# Side-chain changes in a minibinder against bacterial ribosomal protein uL24

The site on uL24, a protein of the bacterial large ribosomal subunit, posed a mixed chemical problem. Its strands and loops placed a phenylalanine and isoleucines among lysines, arginines and glutamines, so a binder had to cover greasy surface while accommodating charged and polar neighbours.

Target sequence: MHVKTGDKVKVIAGKDKGKEGVVTQAFPKTNRVIVEGVNIAKKHARPSQADQMGGIKEIEQAIHVSNVQLIDPATGEATRTGSRIEDGKKVRYNKKTGETIK

Starting design, a helical minibinder of 77 residues: DEEERLERAARAFYAMLKQPGKAKEFFAYLKGNKEAREAFLDFAMEDVDAQKAMYRLLESDEVDDEFADMFYERVAQ

The predicted pose of the binder on its target:
């Protein structure tokens, strides 16, 4: 999976195309992420002791990673990434610049 | 009735969350029992806390892939 928790990403497809946000949760096994501010659903929450009014609450829903690109912190631009072995470890690199991403 | 169905699903889910290590068994049961599965999915789509708990379970790999796909598909509807 080309993104991880903490990465800044740009949505490149779907209803949220063009939006940017930080990955808050990653689900590598199913190739999905939750991105702050993206794919927000509004749900009617039942009253509880913690929230006696309930009402409408918002939750960011998971999206498939094919809908996002990493925003490289070095360039500030969304880019495709690749993987390579560097010092015996698998790292990500920016396909446009060829530089390793953190 | 419909409310009672959803309430039973909610009680079962939140009871499972209180028992460490029971998640895989719970979702295996749901996968094999269509009525219970549909009640859980219907309940979860209307309960933000349940959805947040599901994402934590998915992140920790406590949900089998087939059920995870069912959950994601229902979320997309």
């Amino acid at each position: 999976m080309h993104v991880k928790t903490g990465d800044k990403v740009k949505v490149i497809a779907g209803k949220d195309k063009g939006k940017e946000g930080v990955v808050t949760q990653a689900f590598p096994k199913t190739n999905r992420v939750i991105v702050e501010g993206v794919n927000i659903a509004k749900k009617h929450a039942r009253p509880s002791q913690a929230d006696q009014m309930g009402g409408i609450k918002e939750i960011e829903q998971a999206i498939h990673v094919s809908n996002v690109q990493l925003i490289d912190p070095a360039t500030g631009e969304a880019t495709r990434t690749g993987s390579r072995i560097e010092d015996g470890k698998k790292v990500r690199y920016n396909k446009k610049t060829g530089e390793t991403i953190k | 009735d419909e409310e009672e169905r959803l309430e039973r699903a909610a009680r079962a889910f939140y009871a499972m969350l209180k028992q460490p290590g029971k998640a895989k068994e719970f979702f295996a049961y749901l996968k094999g029992n269509k009525e219970a599965r549909e009640a859980f999915l219907d309940f979860a789509m209307e309960d933000v806390d349940a959805q947040k708990a599901m994402y934590r379970l998915l992140e920790s790999d406590e949900v089998d892939d087939e059920f995870a796909d069912m959950f994601y598909e229902r979320v997309a509807q």

All structures, and all gains and losses in binding, were computational estimates rather than measurements. Each variant was made from the running best and compared with it.

## L58V

For the L58V variant, predicted affinity fell relative to the starting design. Binder L58, in helix 4, had rested against target F27. Valine is shorter and may have reached the ring less well, but the variant could not be placed reliably on the target, so its contacts were unknown.

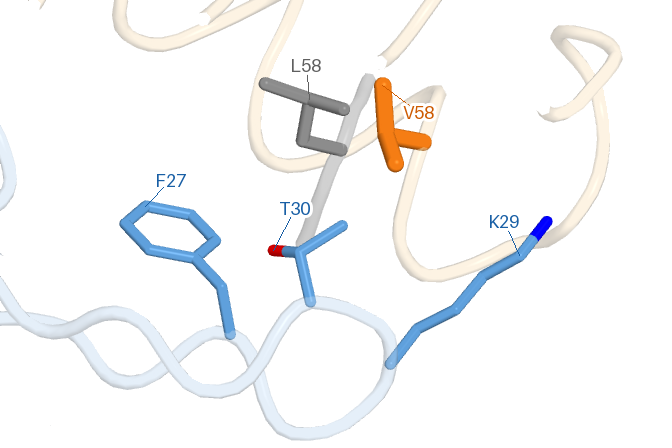
L58V near target F27, K29 and T30, with the old side chain gray, the new one orange and target residues blue. Throughout, dashed lines are the polar contacts of just the one model drawn; the description keeps to bonds found in a majority of the models.

## E59D

E59D was flagged for a predicted loss of affinity. Binder E59, in helix 4, had hydrogen-bonded to target Q25 and lain against target F27. No dependable complex emerged, though aspartate, with the same charge on a shorter arm, plausibly fell short of both.

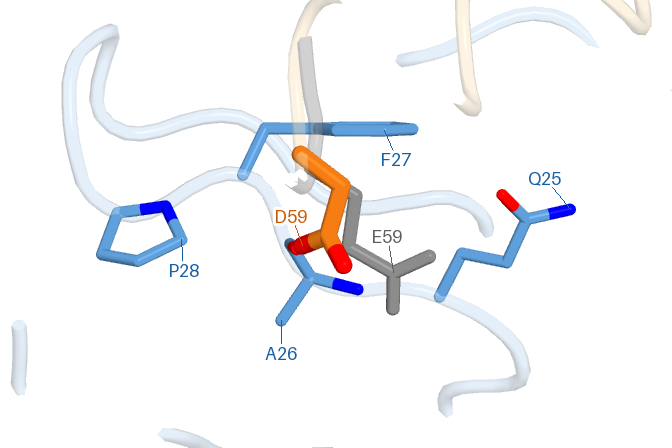
E59D beside target Q25 and F27.

## V48P

After V48P, the binder was expected to bind more loosely. Binder V48, at the start of helix 4, had packed against target K43 and K57. Proline removes the backbone NH and restricts the chain, which may have disturbed this junction; the variant's binding mode was unresolved.

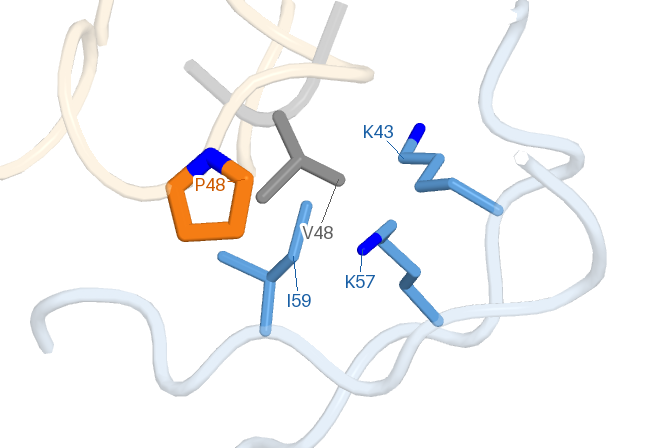
V48P with target K43, K57 and I59.

## Y55W

With Y55W, computed affinity dropped below the running best. Binder Y55, in helix 4, had contacted target F27, I34, I59, Q61 and A62, hydrogen-bonding to Q61 and the A62 backbone. Tryptophan gave no trustworthy placement. It is bulkier and lacks the hydroxyl, so aromatic character alone was apparently insufficient.

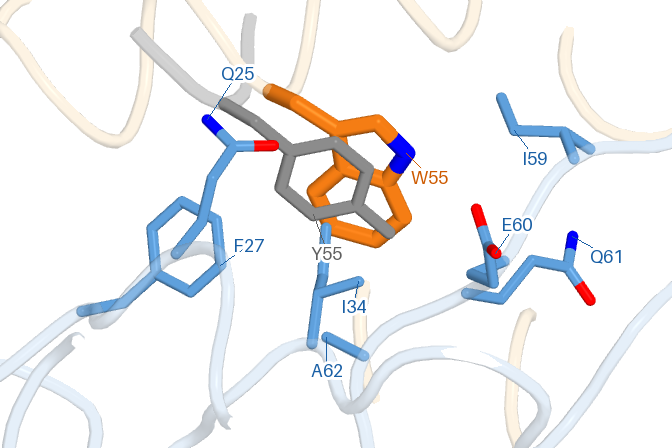
Y55W among target F27, I34, I59, Q61 and A62.

## V48L

The prediction flagged an affinity loss for V48L. Leucine kept the hydrocarbon character that suited the stems of target K43 and K57, but altered length and branching. Shape may therefore have mattered, although the new contacts could not be established.

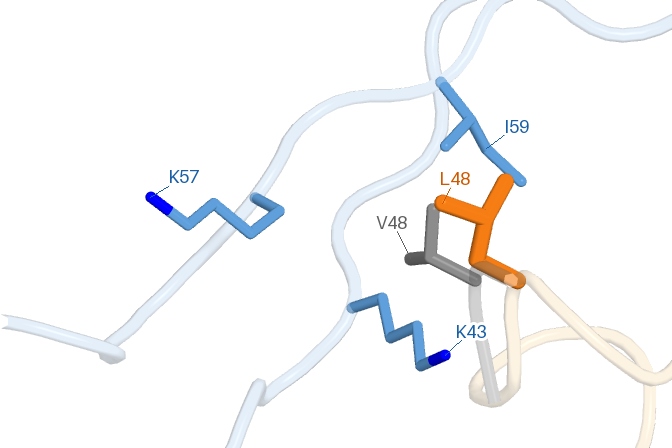
V48L facing target K43, K57 and I59.

## E46T

After E46T, modelled binding was weaker. Binder E46, in helix 3, had only grazed target H44, and threonine's position was uncertain. The contacts did not explain the loss.

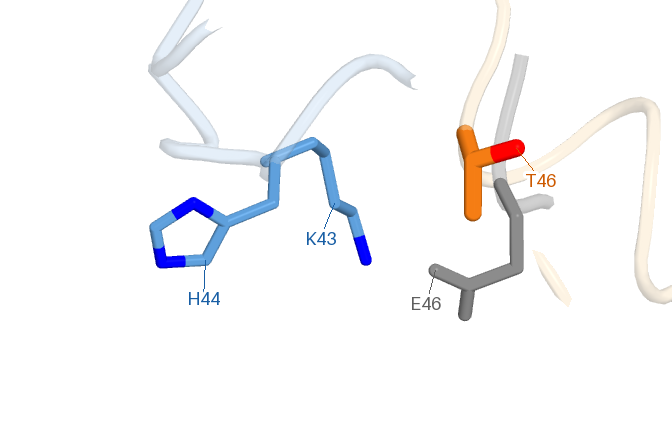
E46T near target K43 and H44.

## Y55K/Y72H

For Y55K/Y72H, predicted affinity declined. Binder Y72, in helix 5, had lain against target T30, R32 and A62 and hydrogen-bonded to T30. Histidine offered a smaller ring there, while lysine replaced the binder's Y55 ring with a positive charge facing an already basic site. No clear complex formed in the model, and neither change could be blamed alone.

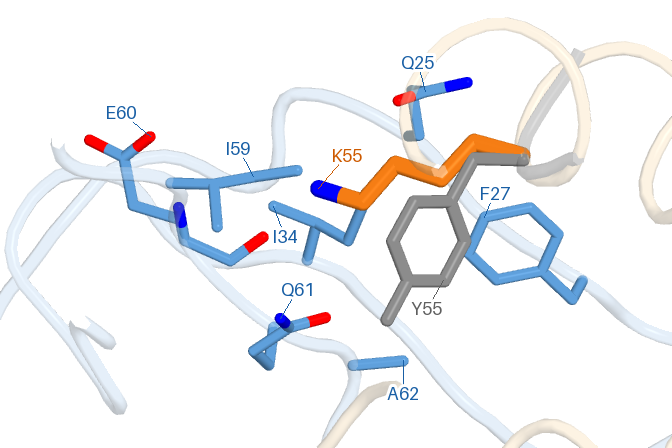
Y55K laid onto the earlier design's pose, near target F27, I34, I59 and Q61.

## Y55I/L58M

Y55I/L58M drew a flag for lower computed affinity. Both original binder residues had touched target F27. The replacements were hydrophobic, but isoleucine lacked tyrosine's flat ring and hydroxyl, and methionine was more flexible than leucine. Either could have contributed, and the bound arrangement remained unclear.

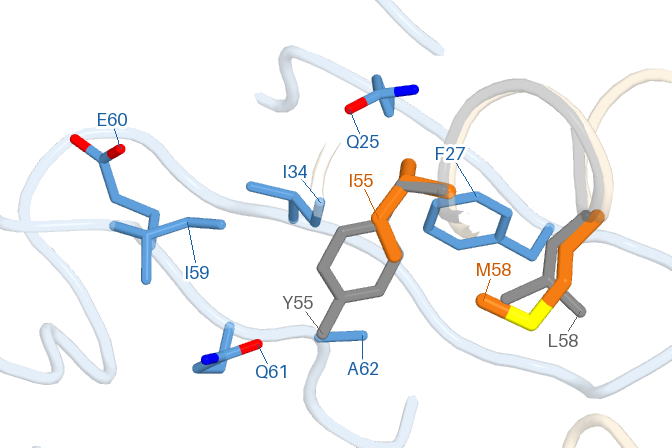
Y55I/L58M laid onto the earlier design's pose, with target F27, I34, I59 and Q61.

## E46L/D65A

After E46L/D65A, the binder was predicted to hold less tightly. Binder E46 and D65, the latter in helix 5, had merely brushed target H44 and K29, respectively. Removing acids near a basic surface may have cost attraction, but such faint contacts, with no reliable new structure, settled little.

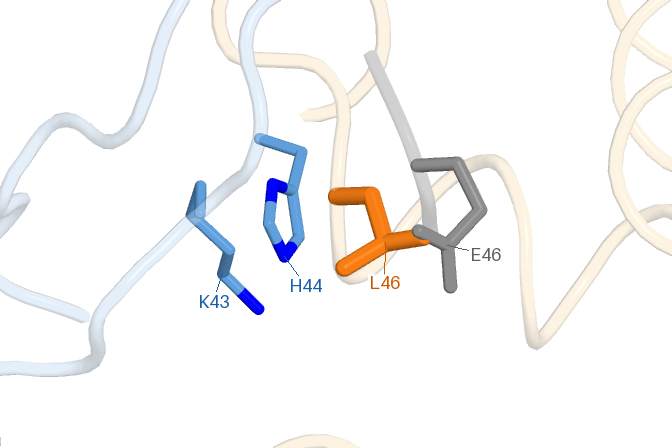
E46L beside target K43 and H44.

## K52V

For K52V, estimated affinity went down. Binder K52, in helix 4, had made only glancing contact with target I59, and the variant found no convincing fit. The contacts offered no explanation, though valine's lower preference for helices was one possibility.

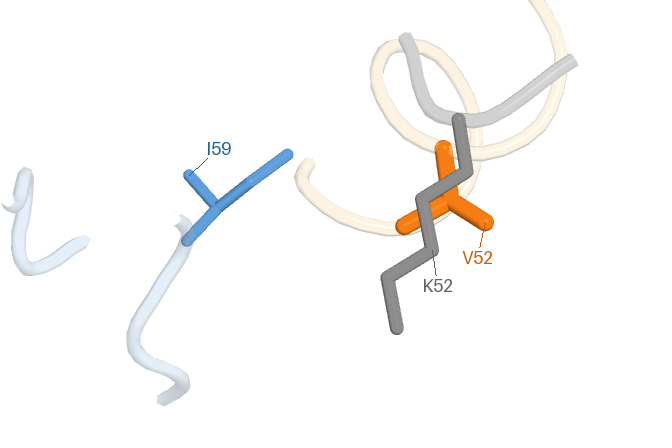
K52V next to target I59.

## V48T

V48T was flagged for weaker predicted binding. Threonine nearly matches valine in shape but trades a methyl for a hydroxyl. Its contacts were undetermined; alongside the proline and leucine results, the loss suggested that target K43 and K57 suited a compact, nonpolar partner with an ordinary backbone.

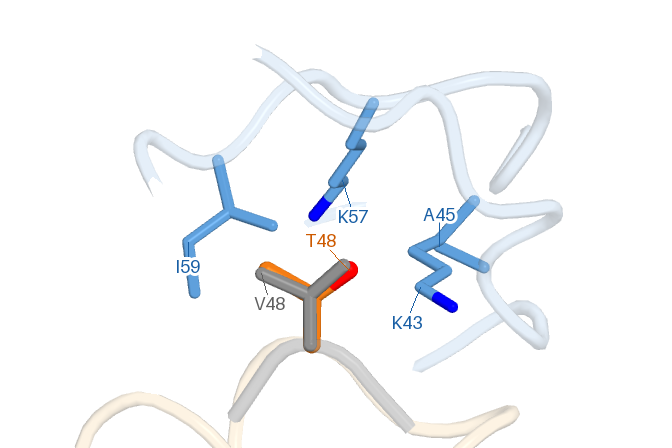
V48T laid onto the earlier design's pose, near target K43, A45, K57 and I59.

## Y55L

After Y55L, looser binding was expected, and the binder had no well-defined position. Leucine could not reproduce tyrosine's side-chain hydrogen bonds and probably covered less of target F27, I34 and I59.

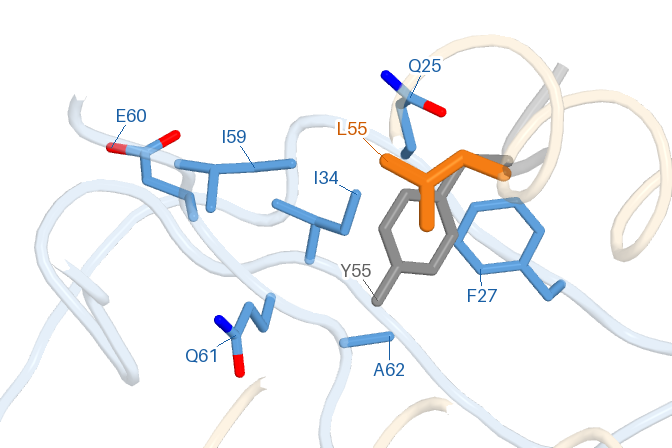
Y55L with target F27, I34, I59, Q61 and A62.

## E59F

For E59F, modelled affinity fell. Phenylalanine could in principle have stacked on target F27, but no credible complex supported that. As with aspartate, losing the hydrogen bond to target Q25 was a plausible cause. The starting design remained the running best, with no change carried forward so far.

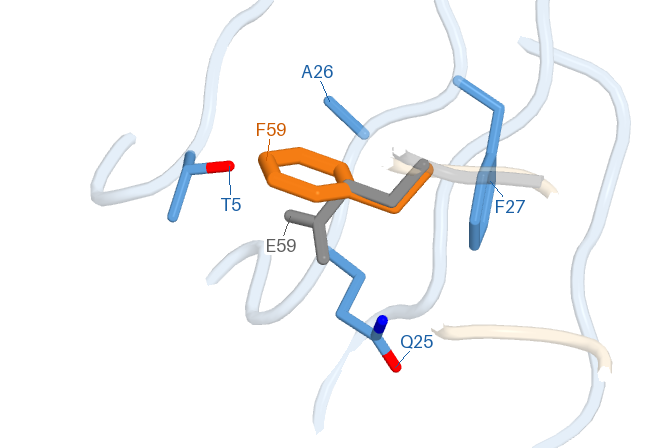
E59F laid onto the earlier design's pose, beside target Q25 and F27.

## D65A/Y72F

D65A/Y72F was flagged for a predicted affinity gain and became the running best. Binder F72 gave up tyrosine's hydrogen bond to target T30, kept its packing against T30, R32 and A62, and additionally reached target F27. Binder A65 skimmed target T30, where the aspartate had skimmed K29.

Elsewhere, binder D69 and E73 formed salt bridges with target R32. Binder Y55 lost its hydrogen bond to target Q61 and its packing against A62, and binder D61 stopped packing against target K29. Helix 5 seemed to have settled into a better fit, although this pair did not reveal which change was responsible.

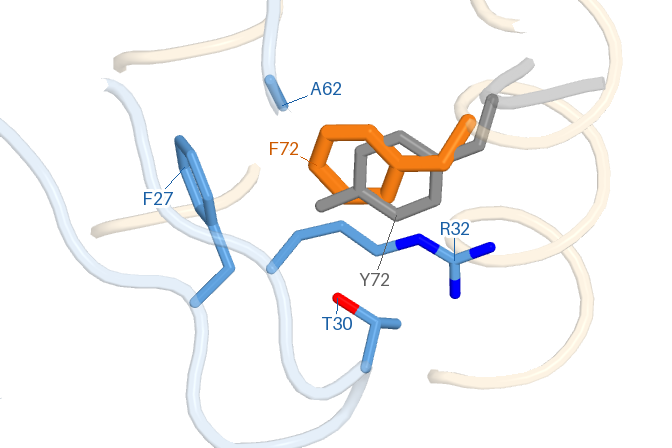
Y72F among target F27, T30, R32 and A62.

## L58V on the D65A/Y72F background

After L58V, the binder was predicted to bind far more tightly, and the change was carried forward. Valine met target F27, as leucine had. Meanwhile, binder V48 gained packing against target I59, and binder Y55 gained a hydrogen bond to the backbone of target E60.

The same change had been unfavorable in the starting design. Perhaps, once binder F72 also covered target F27, a shorter side chain let helix 4 sit more snugly without leaving the ring exposed.

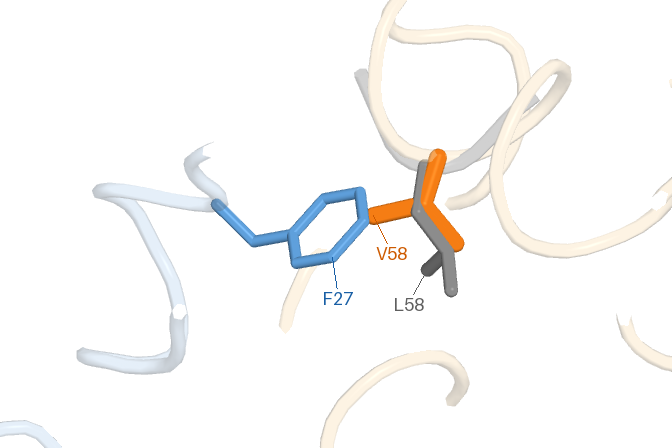
L58V against target F27.

## D47W/D69Q

For D47W/D69Q, computed affinity fell steeply, and the pair was dropped. Binder D47, in a loop, had formed a salt bridge with target R46, as binder D69 had with target R32. Neutral replacements could not preserve those charge pairs, and tryptophan added bulk. The complex was too uncertain to inspect, and the two effects were not separated.

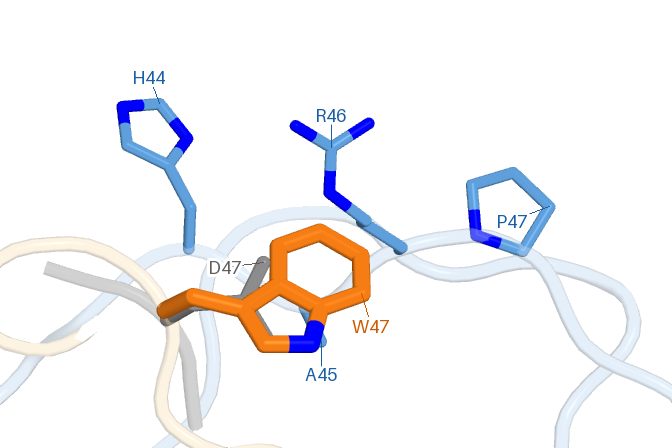
D47W laid onto the earlier design's pose, near target H44, A45, R46 and P47.

## Y55R

Y55R was flagged for a large predicted loss and was not kept. Binder Y55 had covered target F27, I34 and I59 while hydrogen-bonding to the target's E60 backbone. Arginine yielded no secure placement; its flexible, charged side chain was probably a poor match for that nonpolar patch.

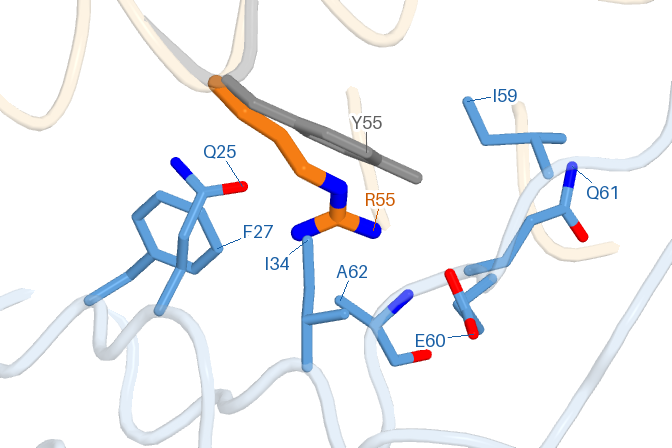
Y55R laid onto the earlier design's pose, with target F27, I34, I59 and E60.

## V75Q

After V75Q, the binder was expected to bind more tightly, and this variant became the running best. Binder V75, in helix 5, had scarcely reached target Q61. Glutamine lay against Q61 and hydrogen-bonded to the backbone of target A62, so its extra length and amide likely suited this polar edge.

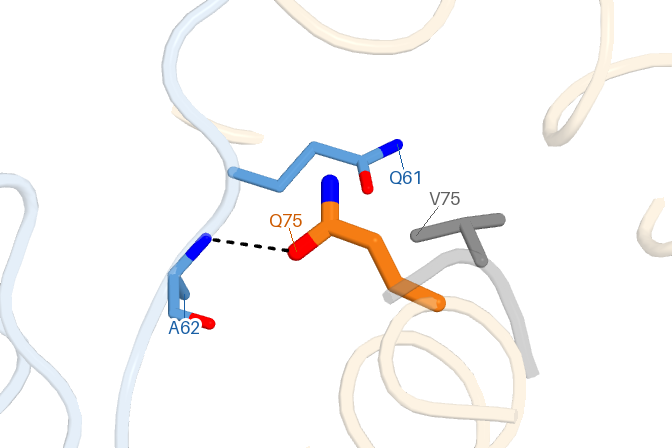
V75Q beside target Q61 and A62.

## F72Y

For F72Y, predicted affinity fell far below the running best, so phenylalanine stayed. Both rings contacted target F27, T30, R32 and A62, but tyrosine did not recover its earlier hydrogen bond to T30. Binder E46 and V48 lost their backbone hydrogen bonds with target H44, and binder Q51 lost its bond to target Q61.

Binder D49 gained a salt bridge with target K57 but approached the like-charged target D51, while binder D69 gained packing against target T30. Accommodating the hydroxyl may have shifted the whole binder, at a cost paid far from the changed residue.

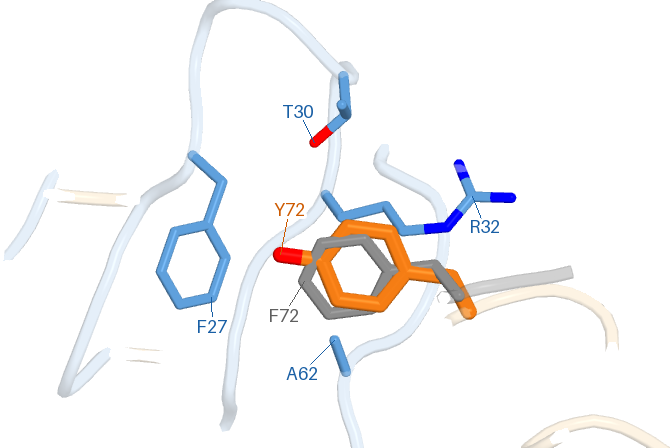
F72Y among target F27, T30, R32 and A62.

## The final design

The overall best carried L58V/D65A/Y72F/V75Q. It was predicted to bind far better than the start, with a confidently modelled interface.

Final sequence: DEEERLERAARAFYAMLKQPGKAKEFFAYLKGNKEAREAFLDFAMEDVDAQKAMYRLVESDEVDAEFADMFFERQAQ

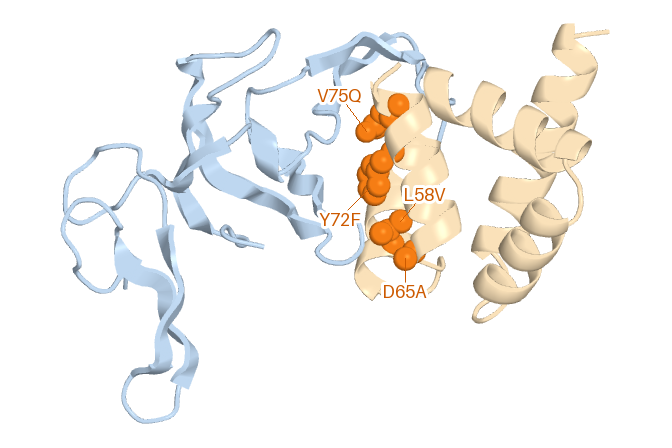
The final complex, with the target pale blue, the binder pale orange and side chains that differ from the start as orange spheres.

## What the predictions favored against uL24

The predictions favored a closely fitted hydrophobic centre. Binder Y55 covered target F27, I34 and I59 and bonded to the target backbone, and every variant replacing it fared worse. Binder position 72 preferred phenylalanine to tyrosine, and position 58 preferred valine only once D65A/Y72F was present. At binder position 48, valine suited target K43 and K57 better than proline, leucine or threonine, all tested on the starting design.

Around that centre, the favored design paired acids with basic residues: binder D69 and E73 with target R32, binder D61 with target K29, and binder E7 with target R46. Long polar side chains supplied hydrogen bonds, from binder E59 to target Q25, binder Q51 to target Q61, and binder Q75 to the target's A62 backbone. Backbone hydrogen bonds tied binder M45, E46 and V48 to target K43 and H44.

The predictions argued against shortening binder E59 or making it aromatic, removing the arginine-facing acids D47 and D69 together, and putting positive charge on the hydrophobic patch. They also favored retesting a change after its neighbours had changed, since the same valine lowered predicted affinity in one background and greatly raised it in another.